The starting design is an antibody Fv modelled against L-dopachrome isomerase from Sedentaria, with loops from both its heavy chain (HC) and light chain (LC) resting on the target.

Target: MPQFIINTNVPKAEIPPNMMAEVSELVSKLVGKPETYVATHVLPDQLMTFGGTTGRCALCTLYCIGKIGQEENKRYTAALMEKINRELKIDVDRMYIYYVDQERANVGWNGTTFA

Starting design: VH: QVQLQQSGPELVRPGVSVKISCKGSGYTFPNNEWHWVKQSHAKSLEWIGVFREHSNRTNYNQKFKGRATMTVDKSSSTAYMELARLTSEDSAIYYCARYDYDEYTDELYVYWGQGTSVTVSS VL: DIVLTQSPASLAVSLGQRATISCRASESDDDYIEFSINWFQQKPGQPPKLLISATDKLESGVPARFIGSGSGTDFSLNIHPVEEDDTAMYFCQQYDFFPGTFGGGTKLEIK

Computed backbone of the complex, before any changes:
Amino acid sequence: MPQFIINTNVPKAEIPPNMMAEVSELVSKLVGKPETYVATHVLPDQLMTFGGTTGRCALCTLYCIGKIGQEENKRYTAALMEKINRELKIDVDRMYIYYVDQERANVGWNGTTFA
Amino acid sequence: QVQLQQSGPELVRPGVSVKISCKGSGYTFPNNEWHWVKQSHAKSLEWIGVFREHSNRTNYNQKFKGRATMTVDKSSSTAYMELARLTSEDSAIYYCARYDYDEYTDELYVYWGQGTSVTVSS
Amino acid sequence: DIVLTQSPASLAVSLGQRATISCRASESDDDYIEFSINWFQQKPGQPPKLLISATDKLESGVPARFIGSGSGTDFSLNIHPVEEDDTAMYFCQQYDFFPGTFGGGTKLEIK
């Protein structure tokens, strides 16, 4: 179940209106799962620092059942940071993306788990 | 099991439209994708587009954009594809297909209709 | 558009031997998205049937003698041992980039 969460100090008014839909499609293509299962969440206006400064930054997490690994994550990082940089004007050295390989039994959806 | 039943053969003159139906049943995973595929001369397969039931979003092959229109009536579980301004190049078999992804097993299932023959002749 | 080049266009294989069908994808403008190839079998007068998804994942009910493999831009379908029932057209497909595309097909005959 792909979930991509972006916490950022970028103001809500500056979030491009189509960004959520475009990131959803990108995540689907990167992990190779139907967009039907993809959830995206942008939390703007957050009180954040990176490297001790308050310039634009982001803290992100990608959850997925499988599709998480050393080589895959390098590819995801390159693509997702490029997208966030283009959309939110955040330098790629002012982002972290944390990857979580979920267990099926620990992800609920549609009244049950994926186990 | 998933079954897709398409509407019958069409024989039409150039310049008109055809609307093909595809009635589905037996879905394990609702809100999946409807694909439409053209097969010319019994060999070449060409993707027309996709309708994503969850979001009602569509993507069309640019070759068919502006001529093909895909819709879904969710209450009758029926997908439709209308192709306008037909020429002899559009004579083909047209398939609907459901791409059903099972997240529980990480498996893709693809179910096809029986095909609808469209013949464009003057 | 991504072009999938299948080879050979036609293949005749003796019963019990190995058939190898290749599918090569043209390069994309997006280095971050990997190709995930589906393989379909189509017998005369029938719609296509999915054999292999995600390059190498065998579909339920498909015999284990069908083996998909590959990475990058180079992919193959191996059938070993070939049986009489394997006479058909075979197509590779990608849907990682829009528009989705199919290979030109390979006709397999048993002789």

Numbering is sequential along each chain, and residues without an HC or LC label belong to the target. HC CDR3 lies against P34, Y37 and F114 and pairs its acidic side chains with K33 and K67, while HC R57 bridges E25 and E35. LC CDR1 meets helical residues around K29 and R75. All structures and binding outcomes here come from computational prediction, not measurement.

Problem: What happens with HC F29->Y, HC R57->L and LC E34->A?

Solution: Predicted binding is greatly reduced, and the variant cannot be placed reliably. HC F29 has no lasting target contact, but HC R57 pairs with E25 and E35, and LC E34 with R75. Leucine and alanine cannot form these salt bridges, a plausible combined cost. The start remains the working design.

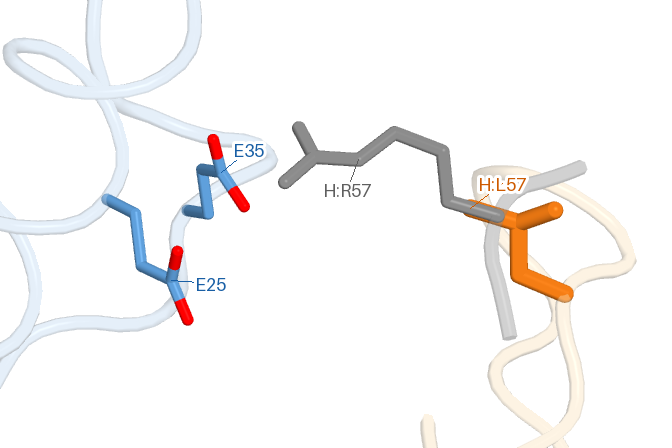
HC R57->L near E25 and E35, with the old side chain gray, the new one orange and target residues blue. Only one of the repeated predictions is pictured each time, with dashes for its possible hydrogen bonds; the description keeps to bonds found in a majority of the models.

Problem: How do HC N31->D, HC S55->N, HC Y101->W and HC D106->E fare?

Solution: This variant comes out ahead in the prediction and becomes the working design. HC D31 turns a glancing contact into packing against P34 and T36, with a hydrogen bond to T36, and HC N55 brushes E35. HC W101 gives up tyrosine's hydrogen bond to K33 but still covers P34 and Y37. The longer HC E106 keeps K33 and trades K67 for R104. No single substitution can take the credit.

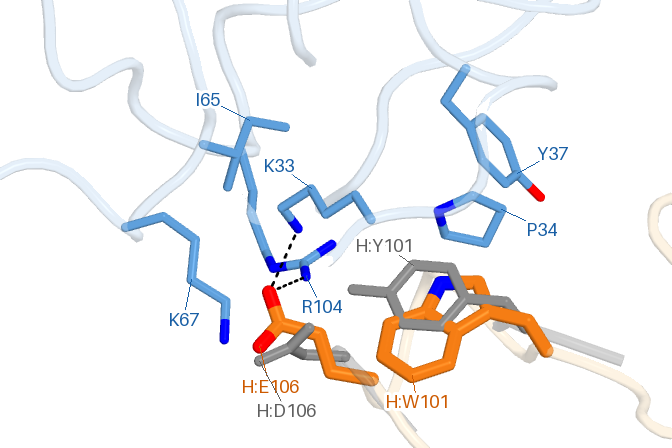
HC Y101->W and HC D106->E among K33, P34, Y37, K67 and R104.

Problem: What follows from HC E106->H with LC Y32->D?

Solution: The variant is expected to be a much weaker binder and is set aside, with no dependable pose. Histidine cannot replace glutamate's attraction to K33 and R104. Aspartate puts a negative charge where tyrosine lay against A78, A79 and the acidic E82. Either could be responsible.

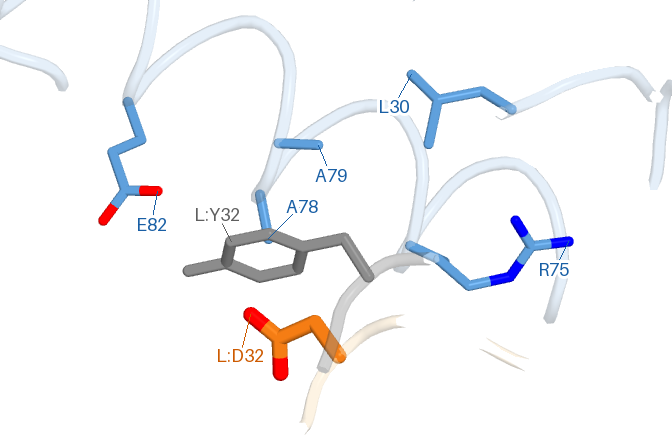
LC Y32->D, overlaid on the working design's pose, near R75, A78, A79 and E82.

Problem: What do HC W101->Y and HC E103->D do?

Solution: They are predicted to diminish binding sharply, leaving the placement uncertain, and are dropped. In the working design, HC E103 fits against M1, Y37 and F114 while bridging K33 and R104. A shorter acid beside a smaller ring may fit this patch poorly.

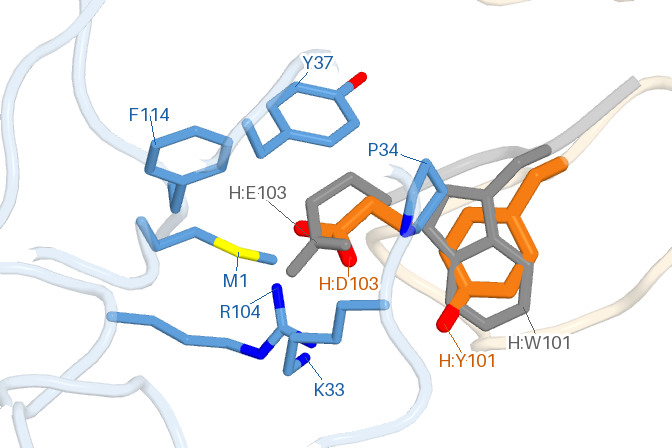
HC E103->D and HC W101->Y near M1, K33, P34, Y37, R104 and F114.

Problem: Where do HC H54->T, HC Y104->P, LC Y32->R and LC I33->T leave the design?

Solution: It falls far behind in the prediction, so none is kept. The original side chains touch T36, F114, the helix around A78, and K29, respectively. Proline could also distort HC CDR3, but without a trustworthy pose the cause stays open.

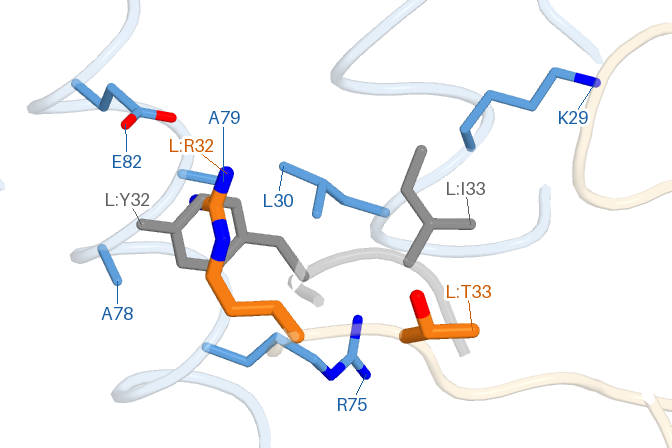
LC Y32->R and LC I33->T, overlaid on the working design's pose, near K29, R75, A78 and E82.

Problem: What about HC H54->L, HC W101->Y and HC E103->F?

Solution: These are expected to reduce affinity greatly and are discarded. No clear pose emerges. Leucine cannot make histidine's hydrogen bond to T36, and phenylalanine puts uncharged bulk where glutamate met K33 and R104. The smaller ring at HC 101 may also contribute.

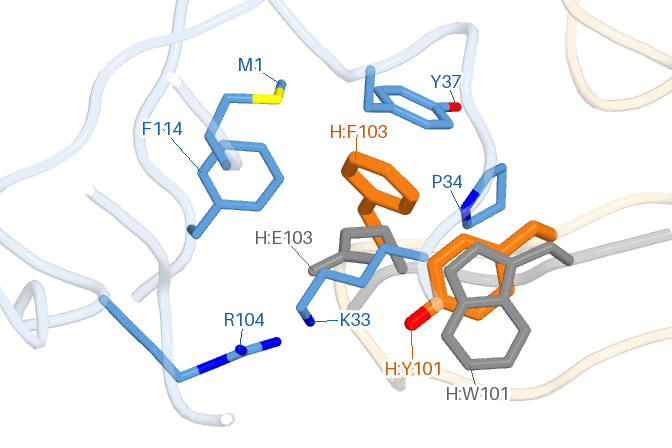
HC E103->F and HC W101->Y beside M1, K33, P34, Y37, R104 and F114.

Problem: How does the design respond to HC R57->Y, HC Y104->D, HC E106->N and LC E34->D?

Solution: Predicted binding drops steeply, with no settled pose, and the working design stands. The variant removes the charges that paired HC R57 with E35 and HC E106 with K33 and R104. It also loses a ring against F114 and shortens the acid facing R75, so several losses may add up.

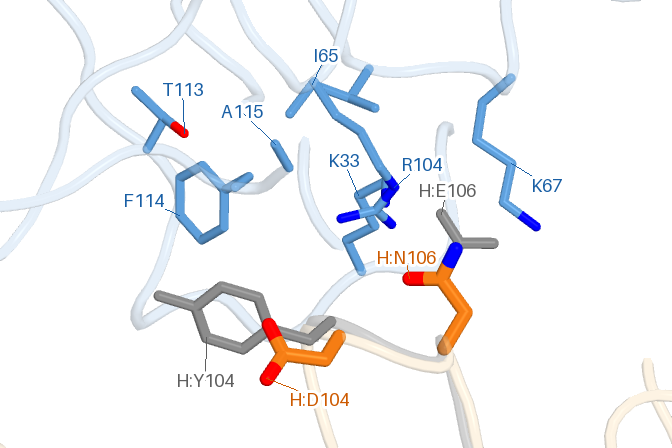
HC E106->N and HC Y104->D, overlaid on the working design's pose, near K33, K67, R104 and F114.

Problem: What comes of HC R57->K with LC P99->T?

Solution: The pair is predicted to boost binding greatly and is carried forward. Neither new residue touches the target steadily. Instead, HC R52 takes over the salt bridge to E35 from HC R57, LC I33 reaches L30, and LC F97 meets G32. The benefit seems indirect, perhaps because the loops settle differently.

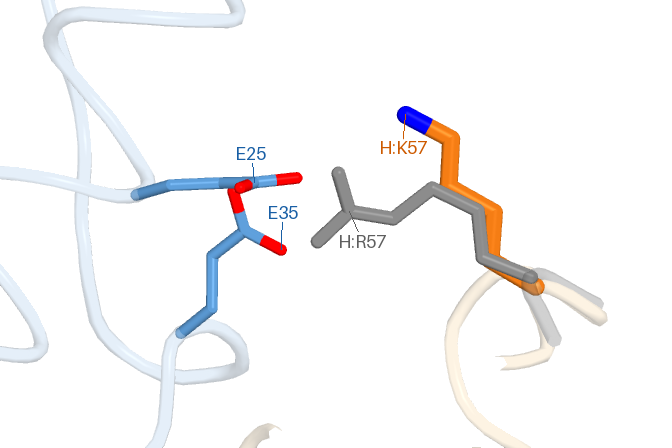
HC R57->K near E25 and E35.

Problem: What is the effect of HC Y104->D, LC Y32->Q and LC F98->V?

Solution: Predicted binding is reduced, and the variant is dropped. LC Q32 still lies against A78 and A79, but HC D104 only grazes F114, where tyrosine packed. LC V98 keeps E25 and K29 while losing S28 and E35. The loss of broad aromatic surfaces may explain the decline.

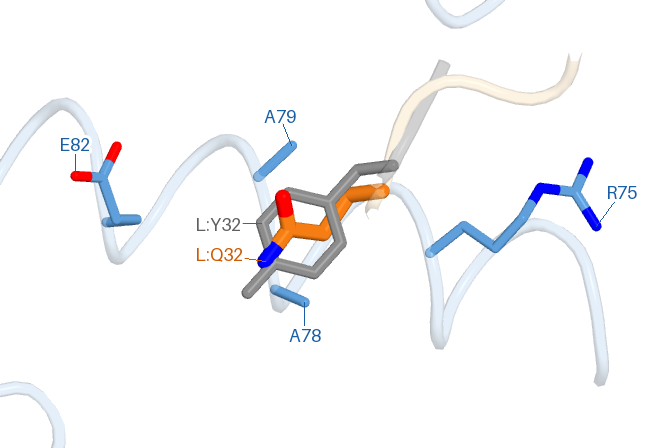
LC Y32->Q beside R75, A78, A79 and E82.

Problem: How do HC H54->R, HC W101->Y and HC Y104->S compare?

Solution: They come out far behind in the prediction and are not kept. HC R54 touches T36 without histidine's hydrogen bond, HC Y101 still meets P34, and HC S104 exchanges F114 packing for a backbone hydrogen bond to R104. The E35 salt bridge moves from HC R52 to HC K57. These modest shifts do not readily explain so large a drop.

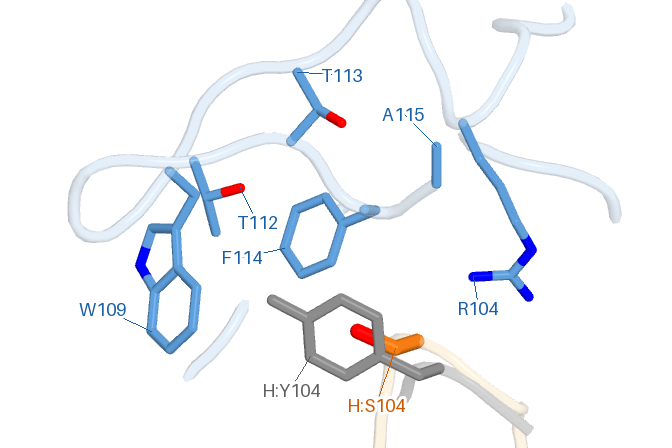
HC Y104->S near R104, W109, T113 and F114.

Problem: What if HC Y104->S comes with HC E106->D?

Solution: Predicted binding is essentially unchanged, and the working design stays. HC S104 replaces ring packing with hydrogen bonds to R104 and the F114 backbone. HC D106 loses K67 but still bridges K33 and R104. Serine's tolerance here suggests that the previous variant suffers mainly at HC 54 or HC 101.

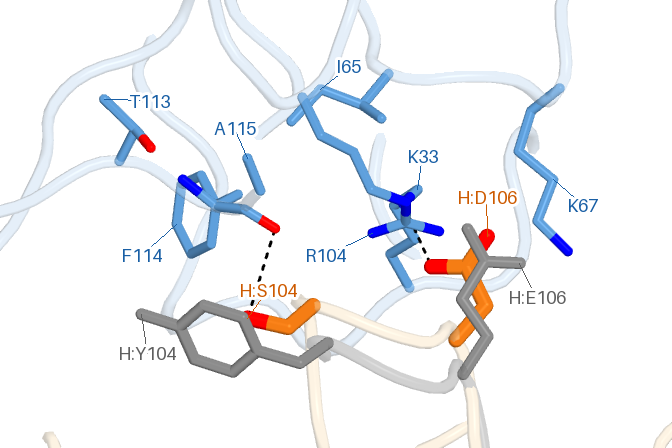
HC E106->D and HC Y104->S among K33, K67, R104 and F114.

Problem: What happens with HC E33->Q, HC D100->E and LC F35->I?

Solution: The variant is expected to be a stronger binder and becomes the working design. None of these positions holds a steady target contact before or after. Elsewhere, HC P30 gains W109, while HC H54 loses its hydrogen bond to T36 and LC I33 leaves L30. The contacts do not explain the gain, which may reflect altered loop shape.

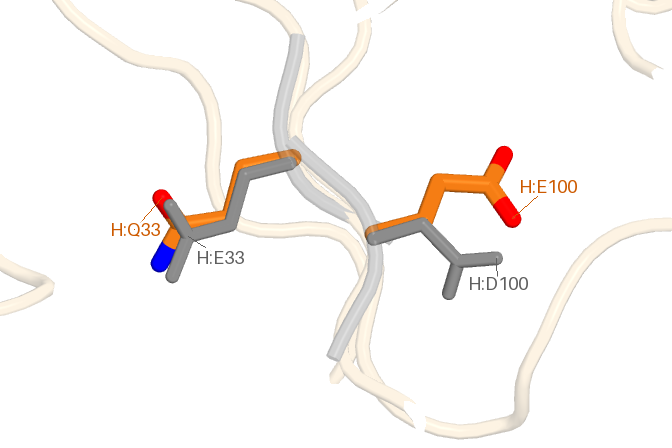
HC E33->Q and HC D100->E, with no target residue close enough to draw.

Problem: How do HC D31->E, LC I33->Y, LC D96->H and LC F97->L fare?

Solution: They are expected to reduce affinity substantially and are discarded. HC E31 keeps its hydrogen bond to T36 but loses the packing there. LC Y33 spreads onto L26 and L30, and LC H96 presses closer to K29. Meanwhile, LC L97 trades P34 for S28, and LC F98 loses S28 and E35. Added bulk around K29 may displace better contacts.

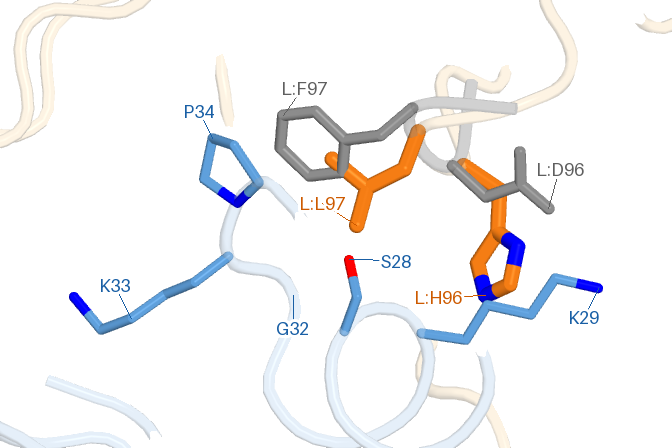
LC F97->L and LC D96->H near S28, K29, G32, K33 and P34.

Problem: What do HC D31->H, HC E103->A and LC Y32->K bring?

Solution: The variant comes out about level in the prediction and is not adopted. HC H31 merely brushes T36. HC A103 loses M1 and the K33 salt bridge but retains Y37, F114 and its backbone hydrogen bond to R104. LC K32 keeps tyrosine's contacts and adds a salt bridge to E82, while HC W101 gains M1 and K33. Gains may offset losses.

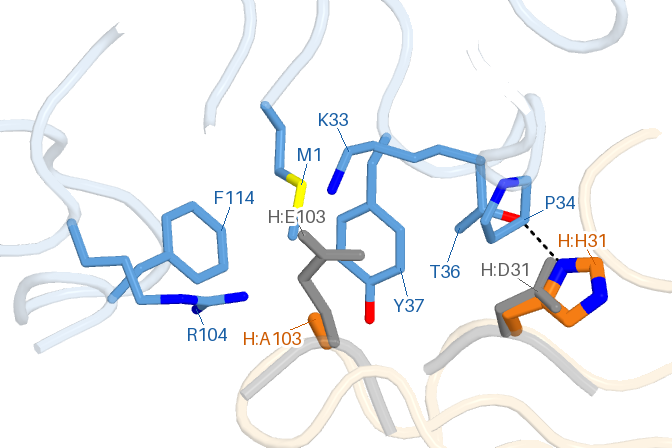
HC E103->A and HC D31->H among K33, P34, T36, Y37, R104 and F114.

The best design overall, expected to be a much stronger binder than the start, is: VH: QVQLQQSGPELVRPGVSVKISCKGSGYTFPDNQWHWVKQSHAKSLEWIGVFREHNNKTNYNQKFKGRATMTVDKSSSTAYMELARLTSEDSAIYYCARYEWDEYTEELYVYWGQGTSVTVSS VL: DIVLTQSPASLAVSLGQRATISCRASESDDDYIEISINWFQQKPGQPPKLLISATDKLESGVPARFIGSGSGTDFSLNIHPVEEDDTAMYFCQQYDFFTGTFGGGTKLEIK

It carries HC N31->D, HC E33->Q, HC S55->N, HC R57->K, HC D100->E, HC Y101->W, HC D106->E, LC F35->I and LC P99->T.

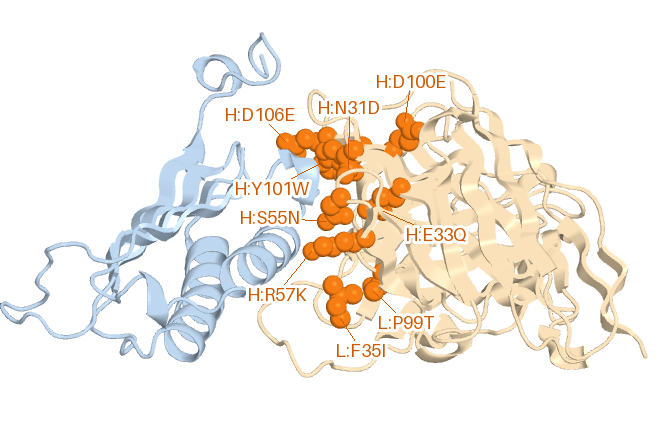
The final complex, with the target pale blue, the binder pale orange and side chains that differ from the start as orange spheres.

Because substitutions come in groups, each positional preference is an inference. The predictions favor complementary charges: an acid at HC 106 for K33 and R104, LC E34 for R75, and HC R52 for E25 and E35, accompanied by HC K57 and LC T99. They favor HC W101, LC F97 and LC F98 as aromatic cover from E25 to E35, with LC I33 against K29. Polar HC D31, HC H54 and HC N55 supply hydrogen bonds to E35 and T36.

HC E103, HC Y104 and LC Y32 also carry the interface, though they accept alanine, serine and lysine, respectively, in some combinations. The predictions disfavor variants that remove the acid at HC 106, return HC W101 to tyrosine, replace HC H54, or swap the LC CDR3 phenylalanines for smaller side chains.